Side-chain replacements in a nanobody against a plant UAS domain-containing protein

The target, a UAS domain-containing protein from Mesangiospermae: MGHLTRAKLEASSLDKWLLINLQSTEEFSSHMLNRDTWANEAVAQTIRSNFIFWQVYQDTGEGRKVCTYYHLVSVPAILLIDPITGQKMRGWSGMVYPDSLLEDLMPYLEKGPKEHHAAQPQKRPRKVDQETSMVRQ

The starting nanobody: QVQLVESGGGLVQPGGSLRLSCAASGSISSLNTVGWYRQAPGEQRESVASMFRAGLIIYADSVKGRFTISRDNAKNTVALQMNSLKPEDTAVYYCHAMRRVGGSEDRYWGQGTQVTVSS

Folding the sequences together gives this model.
Amino acid sequence: MGHLTRAKLEASSLDKWLLINLQSTEEFSSHMLNRDTWANEAVAQTIRSNFIFWQVYQDTGEGRKVCTYYHLVSVPAILLIDPITGQKMRGWSGMVYPDSLLEDLMPYLEKGPKEHHAAQPQKRPRKVDQETSMVRQ
Amino acid sequence: QVQLVESGGGLVQPGGSLRLSCAASGSISSLNTVGWYRQAPGEQRESVASMFRAGLIIYADSVKGRFTISRDNAKNTVALQMNSLKPEDTAVYYCHAMRRVGGSEDRYWGQGTQVTVSS
């Protein structure tokens, strides 16, 4: 069982969104995220309590699969994933400050993946990878 | 631009209490987040308490149950009530705010106020 598959299964079983931290040891922005954002106590507490968090490096087999699947062009990247469908709900590139990240995560603290799906209006299905078609949102 | 000025720091015995206040020059009701950070000598600055526009409040585990953040929009202040103080709470405490307007984010820091808890 791959690490991403295990993370999705855990997130789905616990009804939590999956938060992926895709990093590089060579990028200054990855270091800034570790020092300033991931180490921030409010962020750490929020993530620990409400998400399944998975960190992966881009130069590993699992990291390259994530980059390919979600069409990522730069690291560091943070991905919020629906563990049921694999859809990227939101992404962040580069440095994201603690307060900004927490502000952006608020809607996902209010509803888990199951409640999100139950509230969806009946619409024709969207492609999992059409995040650019959603930019208008 | 928003300017933040802290007050209320000082020397206190363990088990004592202090109330920090942060006065803002602009309306704090327009701010997305307000909060308090602290930094002890030789350490990284750490979040203590944060209040978000939607009313969510997040405390560091080390201060939960002892510290309470509040704001008074009419007085344009943010306060941190600190009870049951411990020597490890000794630090410079900074007021912090973030405002998000039209996709832009501005961040503001106060100059800090010293809190010393010493037996």

The site had two mainly helical parts. One presented target Asn40, Glu41, Ala42, Gln45 and Arg48 to the binder's framework and CDR2. The other ran from Tyr97 into a helix bearing acidic Asp99, Glu103 and Asp104, polar Ser100, and hydrophobic Leu102 and Met106, and it faced all three CDRs.

Nothing here was measured at the bench, and every structure and effect is a prediction. Numbering is sequential along each chain, with no antibody scheme applied. Replaced residues always belong to the binder, and the partners they touch to the target. Each mutant was built on and compared with the template, the best design up to that point.

The first mutant combined Thr33 to Ala in CDR1 with Ile58 to Leu in CDR2. Thr33 had rested against target Asp99, and Ile58 against Ala42 and Leu102. Computed binding went down, and the starting design remained the template. The model could not place this mutant reliably, so neither a smaller side chain at 33 nor altered branching at 58 could be singled out as the cause.

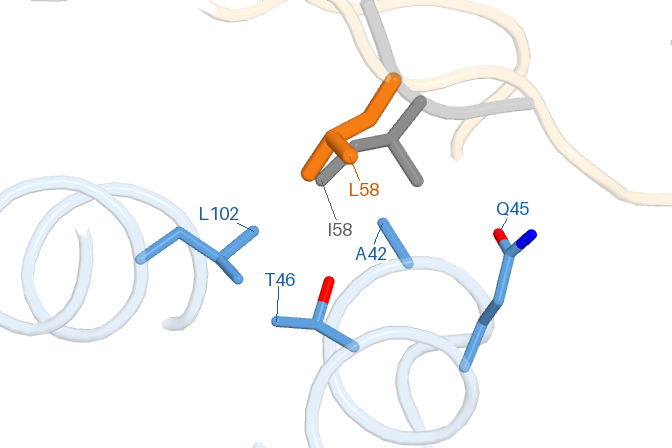
Ile58 to Leu near target Ala42, Gln45, Thr46 and Leu102, with the old side chain gray, the new one orange and target residues blue. Here and below, any dashes link polar atoms that lie close in one sampled model; the text goes by what most predictions agree on, which may be fewer bonds.

Next came Phe52 to Ile with Tyr59 to Thr, both in CDR2. Phe52 had lain on target Leu102 and Met106, while Tyr59 hydrogen-bonded to Gln45 through its backbone. The pair was predicted to be advantageous and became the template. Ile52 kept both hydrophobic partners and also touched Glu103, and Thr59 kept the backbone bond, which needs no particular side chain. An aliphatic residue may have fitted the helix better than the ring, though the two replacements were not tested apart.

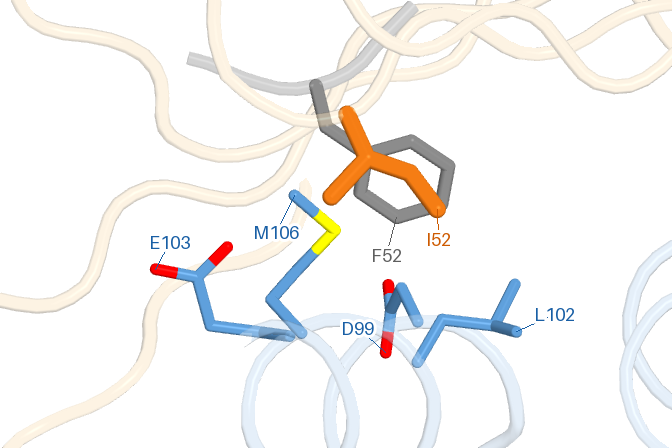
Phe52 to Ile beside target Asp99, Leu102, Glu103 and Met106.

Thr33 to Val then altered the residue lying against target Asp99. Computed binding went up, and Val33 was carried forward. It touched the same aspartate. Valine is nearly threonine's shape with a methyl in place of the hydroxyl, so this position probably benefited from nonpolar bulk despite its charged neighbour.

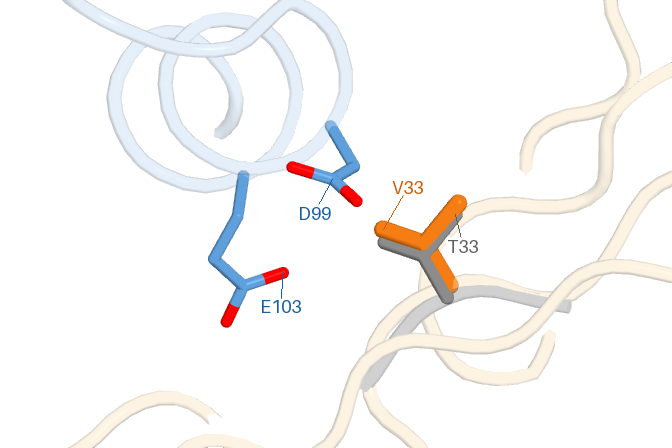
Thr33 to Val near target Asp99 and Glu103.

Three CDR2 replacements followed together: Ser50 to Lys, Leu56 to Ala and Ile58 to Asp. Ser50 had only grazed target Ala42, Leu56 had covered Met106, and Ile58 had met Ala42, Gln45 and Leu102. The combination was predicted to be severely damaging and was dropped. No dependable binding geometry emerged. Bringing two charges to a largely nonpolar patch while trimming the cover on Met106 could explain this, with each share unknown.

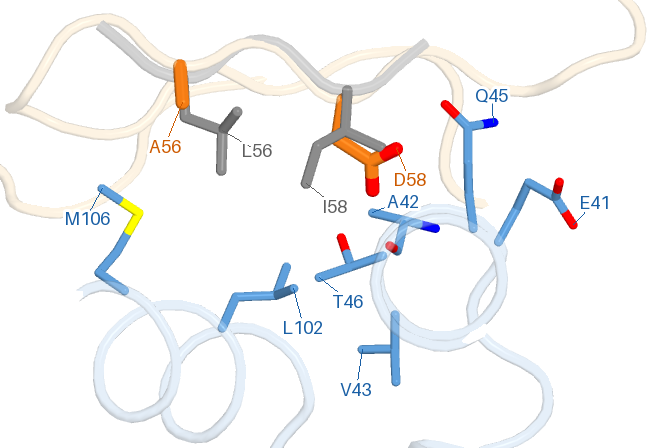
Ile58 to Asp and Leu56 to Ala, laid onto the template's pose, near target Ala42, Gln45, Leu102 and Met106.

Another mutant paired Ile52 to Val with His96 to Thr in CDR3. Ile52 had sat on target Leu102 and Met106, and His96 had hydrogen-bonded to Asp99. Computed binding went down, leaving the template unchanged. The nanobody shifted, so that Val52 touched only Glu103 and Thr96 had no stable partner. Binder Tyr37 traded its hydrogen bond to target Asn40 for one to Asp99, and binder Leu56 came off Met106. The shorter side chains may have been unable to reach their partners in the original orientation.

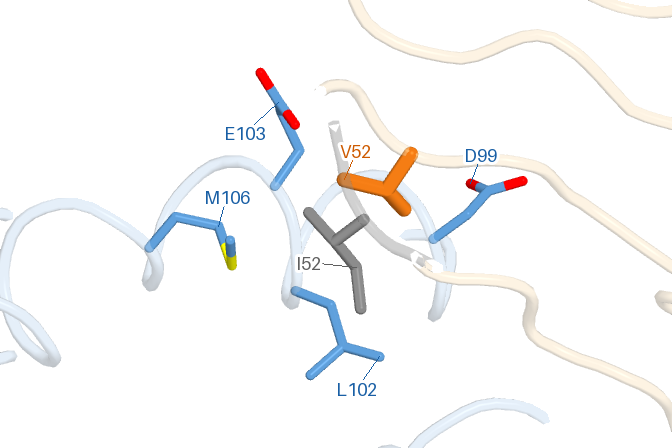
Ile52 to Val near target Asp99, Leu102, Glu103 and Met106.

Val33 to Ser was then tried with Ile52 to Phe, at residues resting on target Asp99 and on Leu102 and Met106, respectively. This mutant was predicted to be damaging and was not kept. Ser33 scarcely reached Asp99. Phe52 touched Leu102, Glu103 and Met106, but neighbouring binder Arg53 lost the salt bridge it made to Glu103 in the template. Thinner packing at 33 and the broken bridge probably outweighed new contacts between binder Asp61 and target Gln45.

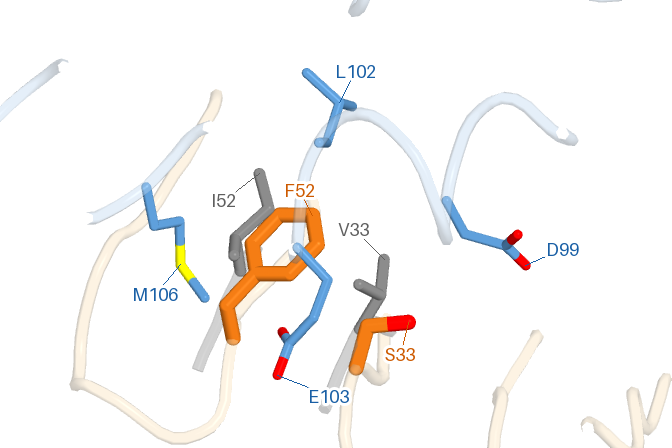
Ile52 to Phe and Val33 to Ser near target Asp99, Leu102, Glu103 and Met106.

In CDR3, Arg100 to Ile was combined with Arg107 to Tyr. Arg100 had formed a salt bridge with target Asp104, lain along Glu103 and hydrogen-bonded to the Ser100 backbone. Arg107 had bridged to Asp99, bonded to Ser100 and touched Tyr97. Computed binding went down sharply, and the template stood. The complex could not be modelled with confidence, plausibly because two positive charges had been removed at once from opposite an acidic helix.

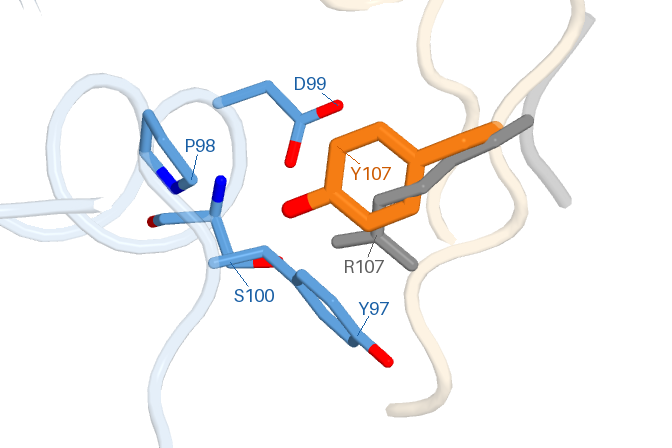
Arg107 to Tyr, laid onto the template's pose, near target Tyr97, Pro98, Asp99 and Ser100.

Arg53 to Val changed a CDR2 residue that had lain against target Glu103 and Met106 and formed a salt bridge with the former. It was predicted to be highly damaging and was discarded. No reliable pose remained. Arginine can offer an aliphatic stem to methionine and a charged tip to glutamate, and short, neutral valine presumably could not do both jobs.

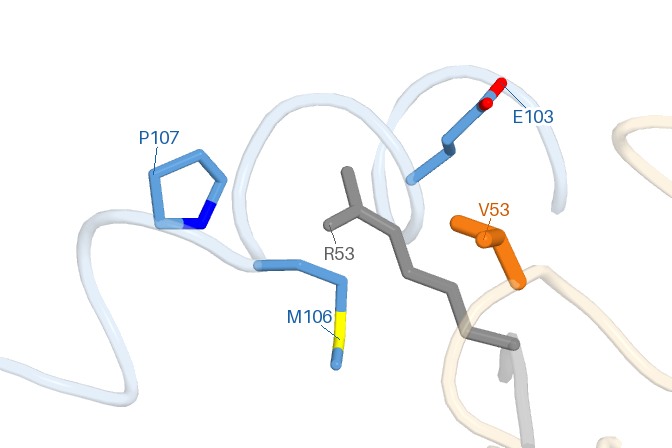
Arg53 to Val near target Glu103, Met106 and Pro107.

Glu105 to Lys reversed the charge of a CDR3 residue that had hydrogen-bonded to target Ser100. Computed binding went down steeply, so Glu105 stayed. The mutant had no convincing placement, even though extra positive charge might seem to suit an acidic site. Lysine cannot accept a hydrogen bond as glutamate does, and it may also have repelled binder Arg100 and Arg107 in the same loop.

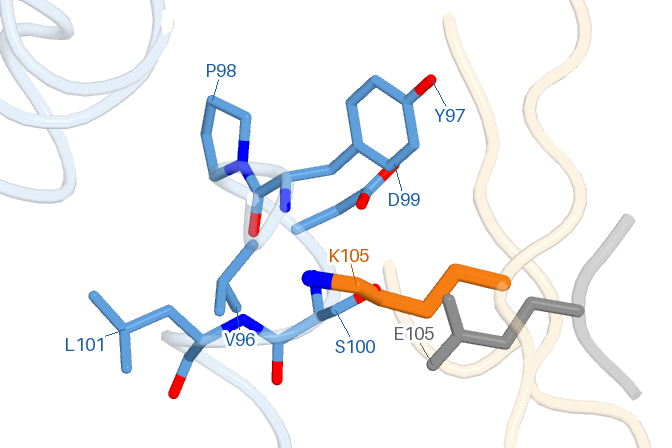
Glu105 to Lys, laid onto the template's pose, near target Tyr97, Asp99 and Ser100.

Met98 to Phe concerned another CDR3 residue, one that had leaned on target Asp99. The replacement was predicted to be advantageous and entered the template. Phe98 spanned both Asp99 and Ser100, although binder Ile58 lost touch with target Leu102. A broad, rigid ring probably covered this end of the helix better than the flexible methionine.

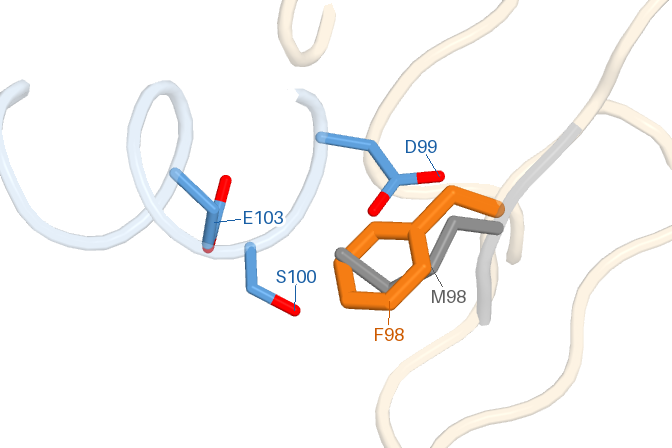
Met98 to Phe beside target Asp99, Ser100 and Glu103.

The next mutant carried Ile58 to Leu, Phe98 to Leu and Arg100 to Tyr. Ile58 had touched target Ala42 and Gln45, Phe98 had covered Asp99 and Ser100, and Arg100 had lain on Glu103 while pairing with Asp104. Computed binding went down by a wide margin, and all three were set aside. The pose was too uncertain to read. Loss of the Asp104 salt bridge was again a suspect, but so were the missing ring at 98 and the new shape at 58.

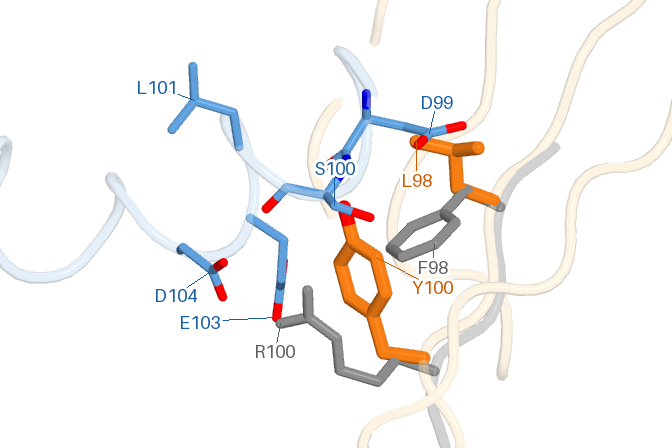
Arg100 to Tyr and Phe98 to Leu, laid onto the template's pose, near target Asp99, Ser100, Glu103 and Asp104.

Val33 to Ser was then made alone, again at the contact with target Asp99. It was predicted to be strongly damaging, and valine was retained. No trustworthy complex was obtained. Together with the earlier gain from threonine to valine, this suggested that the position needed nonpolar, branched bulk more than a hydroxyl. The contacts did not explain why the loss was milder in the earlier mutant with Ser33.

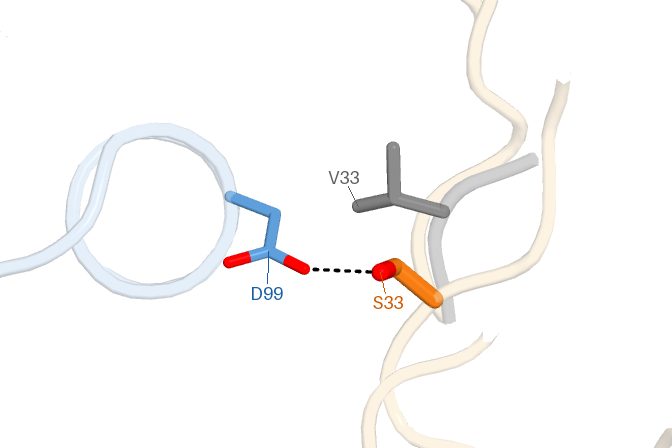
Val33 to Ser beside target Asp99.

Ile58 to Met lengthened a side chain that had been touching target Ala42 and Gln45. Computed binding went down, and the template kept isoleucine. Met58 held both contacts and added Thr46, so the contacts alone did not account for the loss. Isoleucine's compact, beta-branched shape may have mattered more than reach, which would also fit the mutants containing Leu58 or Asp58.

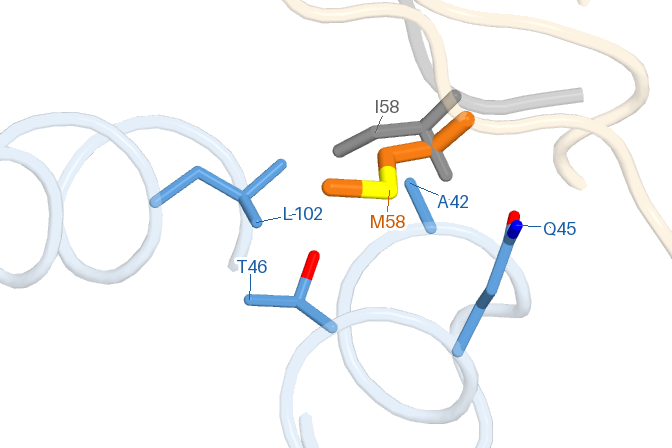
Ile58 to Met near target Ala42, Gln45, Thr46 and Leu102.

Ile52 to Met, Leu56 to Phe and Arg107 to Tyr were introduced together. Ile52 had touched target Leu102 and Met106, Leu56 only Met106, and Arg107 had engaged Tyr97, Asp99 and Ser100. The set was predicted to be advantageous and became the template. Met52 kept the same partners, while Phe56 extended from Met106 to Leu109 and Glu110. Tyr107 lay against Asp99 without the former salt bridge. Binder Ala54 gained contact with target Met106 and binder Ile58 regained Leu102, though two hydrogen bonds to Gln45 were lost.

Wider hydrophobic coverage was a plausible reason, but no single replacement could be credited. Tyr107 was evidently tolerated in this setting, which cast more suspicion on the loss of Arg100 in the earlier double mutant.

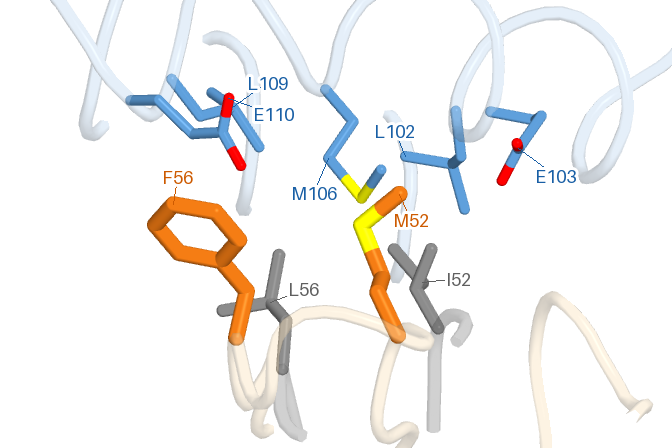
Ile52 to Met and Leu56 to Phe along target Leu102, Glu103, Met106, Leu109 and Glu110.

Asn32 to Val changed a CDR1 residue that had both touched and hydrogen-bonded to target Glu103. Computed binding went down, so Asn32 stayed. Val32 still touched Glu103 but had no group to donate the bond, and binder Ala54 slipped off target Met106. Unlike its neighbour at 33, this position appeared to need a polar side chain.

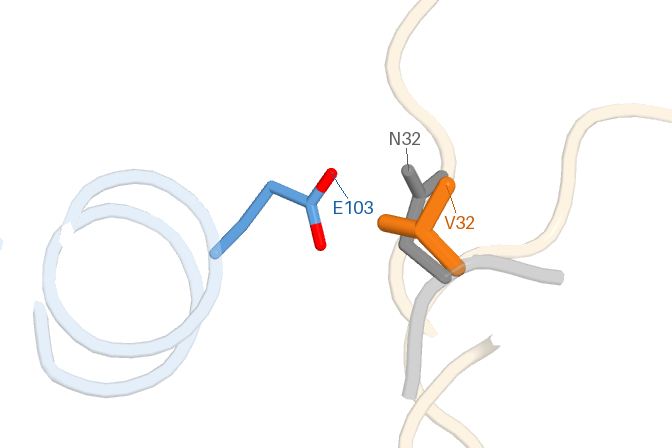
Asn32 to Val beside target Glu103.

A further mutant combined Met52 to Phe, Phe56 to Leu and Phe98 to Trp. Met52 had rested on target Leu102 and Met106, Phe56 on Met106, Leu109 and Glu110, and Phe98 on Asp99 and Ser100. It was predicted to be damaging and was not adopted. Phe52 and Trp98 each added contact with Glu103, but Leu56 reached only Met106. Binder Arg53 lost its salt bridge to Glu103, as it had when Phe52 was last restored, and binder Arg100 lost its bond to the target Ser100 backbone. Crowding around Glu103 and reduced coverage farther along the helix may both have contributed.

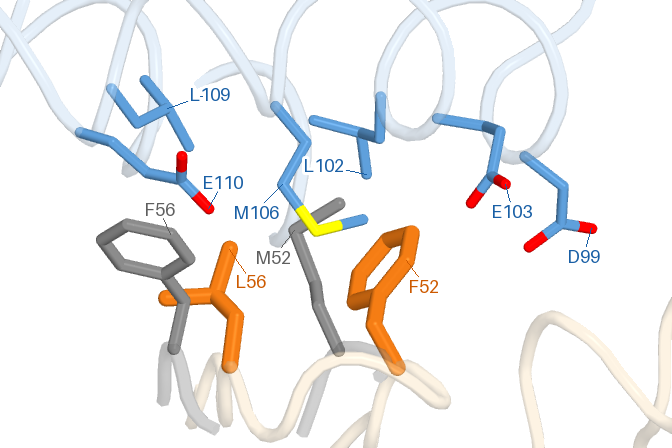
Met52 to Phe and Phe56 to Leu near target Leu102, Glu103, Met106, Leu109 and Glu110.

The best design overall carried Val33, Met52, Phe56, Thr59, Phe98 and Tyr107. Its interface was modelled with confidence, and its computed binding was far above that of the starting nanobody.

Its sequence: QVQLVESGGGLVQPGGSLRLSCAASGSISSLNVVGWYRQAPGEQRESVASMMRAGFIITADSVKGRFTISRDNAKNTVALQMNSLKPEDTAVYYCHAFRRVGGSEDYYWGQGTQVTVSS

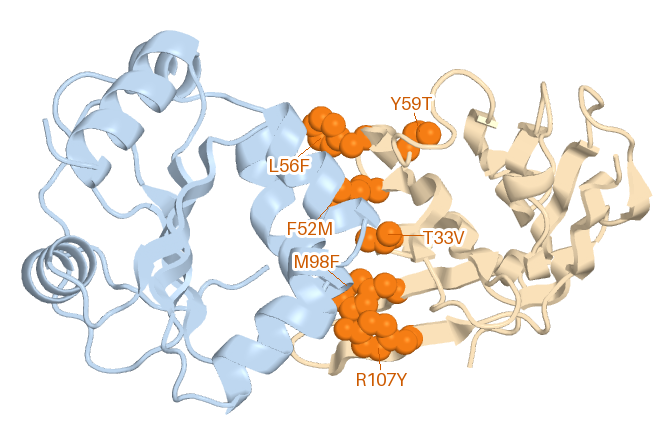
The whole final complex, with the target pale blue, the binder pale orange and the side chains that differ from the start as orange spheres.

For this target, the predictions favored hydrophobic cover from CDR2, with an aliphatic side chain at 52 over target Leu102 and Met106, phenylalanine at 56 reaching Leu109, and isoleucine at 58 by Ala42 and Gln45. Near target Asp99 they favored valine at binder position 33 and phenylalanine at 98. They also favored keeping specific polar partners: binder Asn32 and Arg53 for target Glu103, Glu105 for Ser100 and, on less direct evidence, Arg100 for Asp104 and His96 for Asp99. The framework links from binder Tyr37 to target Asn40 and from Asp61 to Arg48 remained, but were never tested by replacement.

The predictions argued against serine at 33, methionine at 58, lysine at 105 and short nonpolar residues at 32 or 53. From combined replacements, they also cautioned against a ring at 52, new charges at 50 and 58, and removing the charge at 100.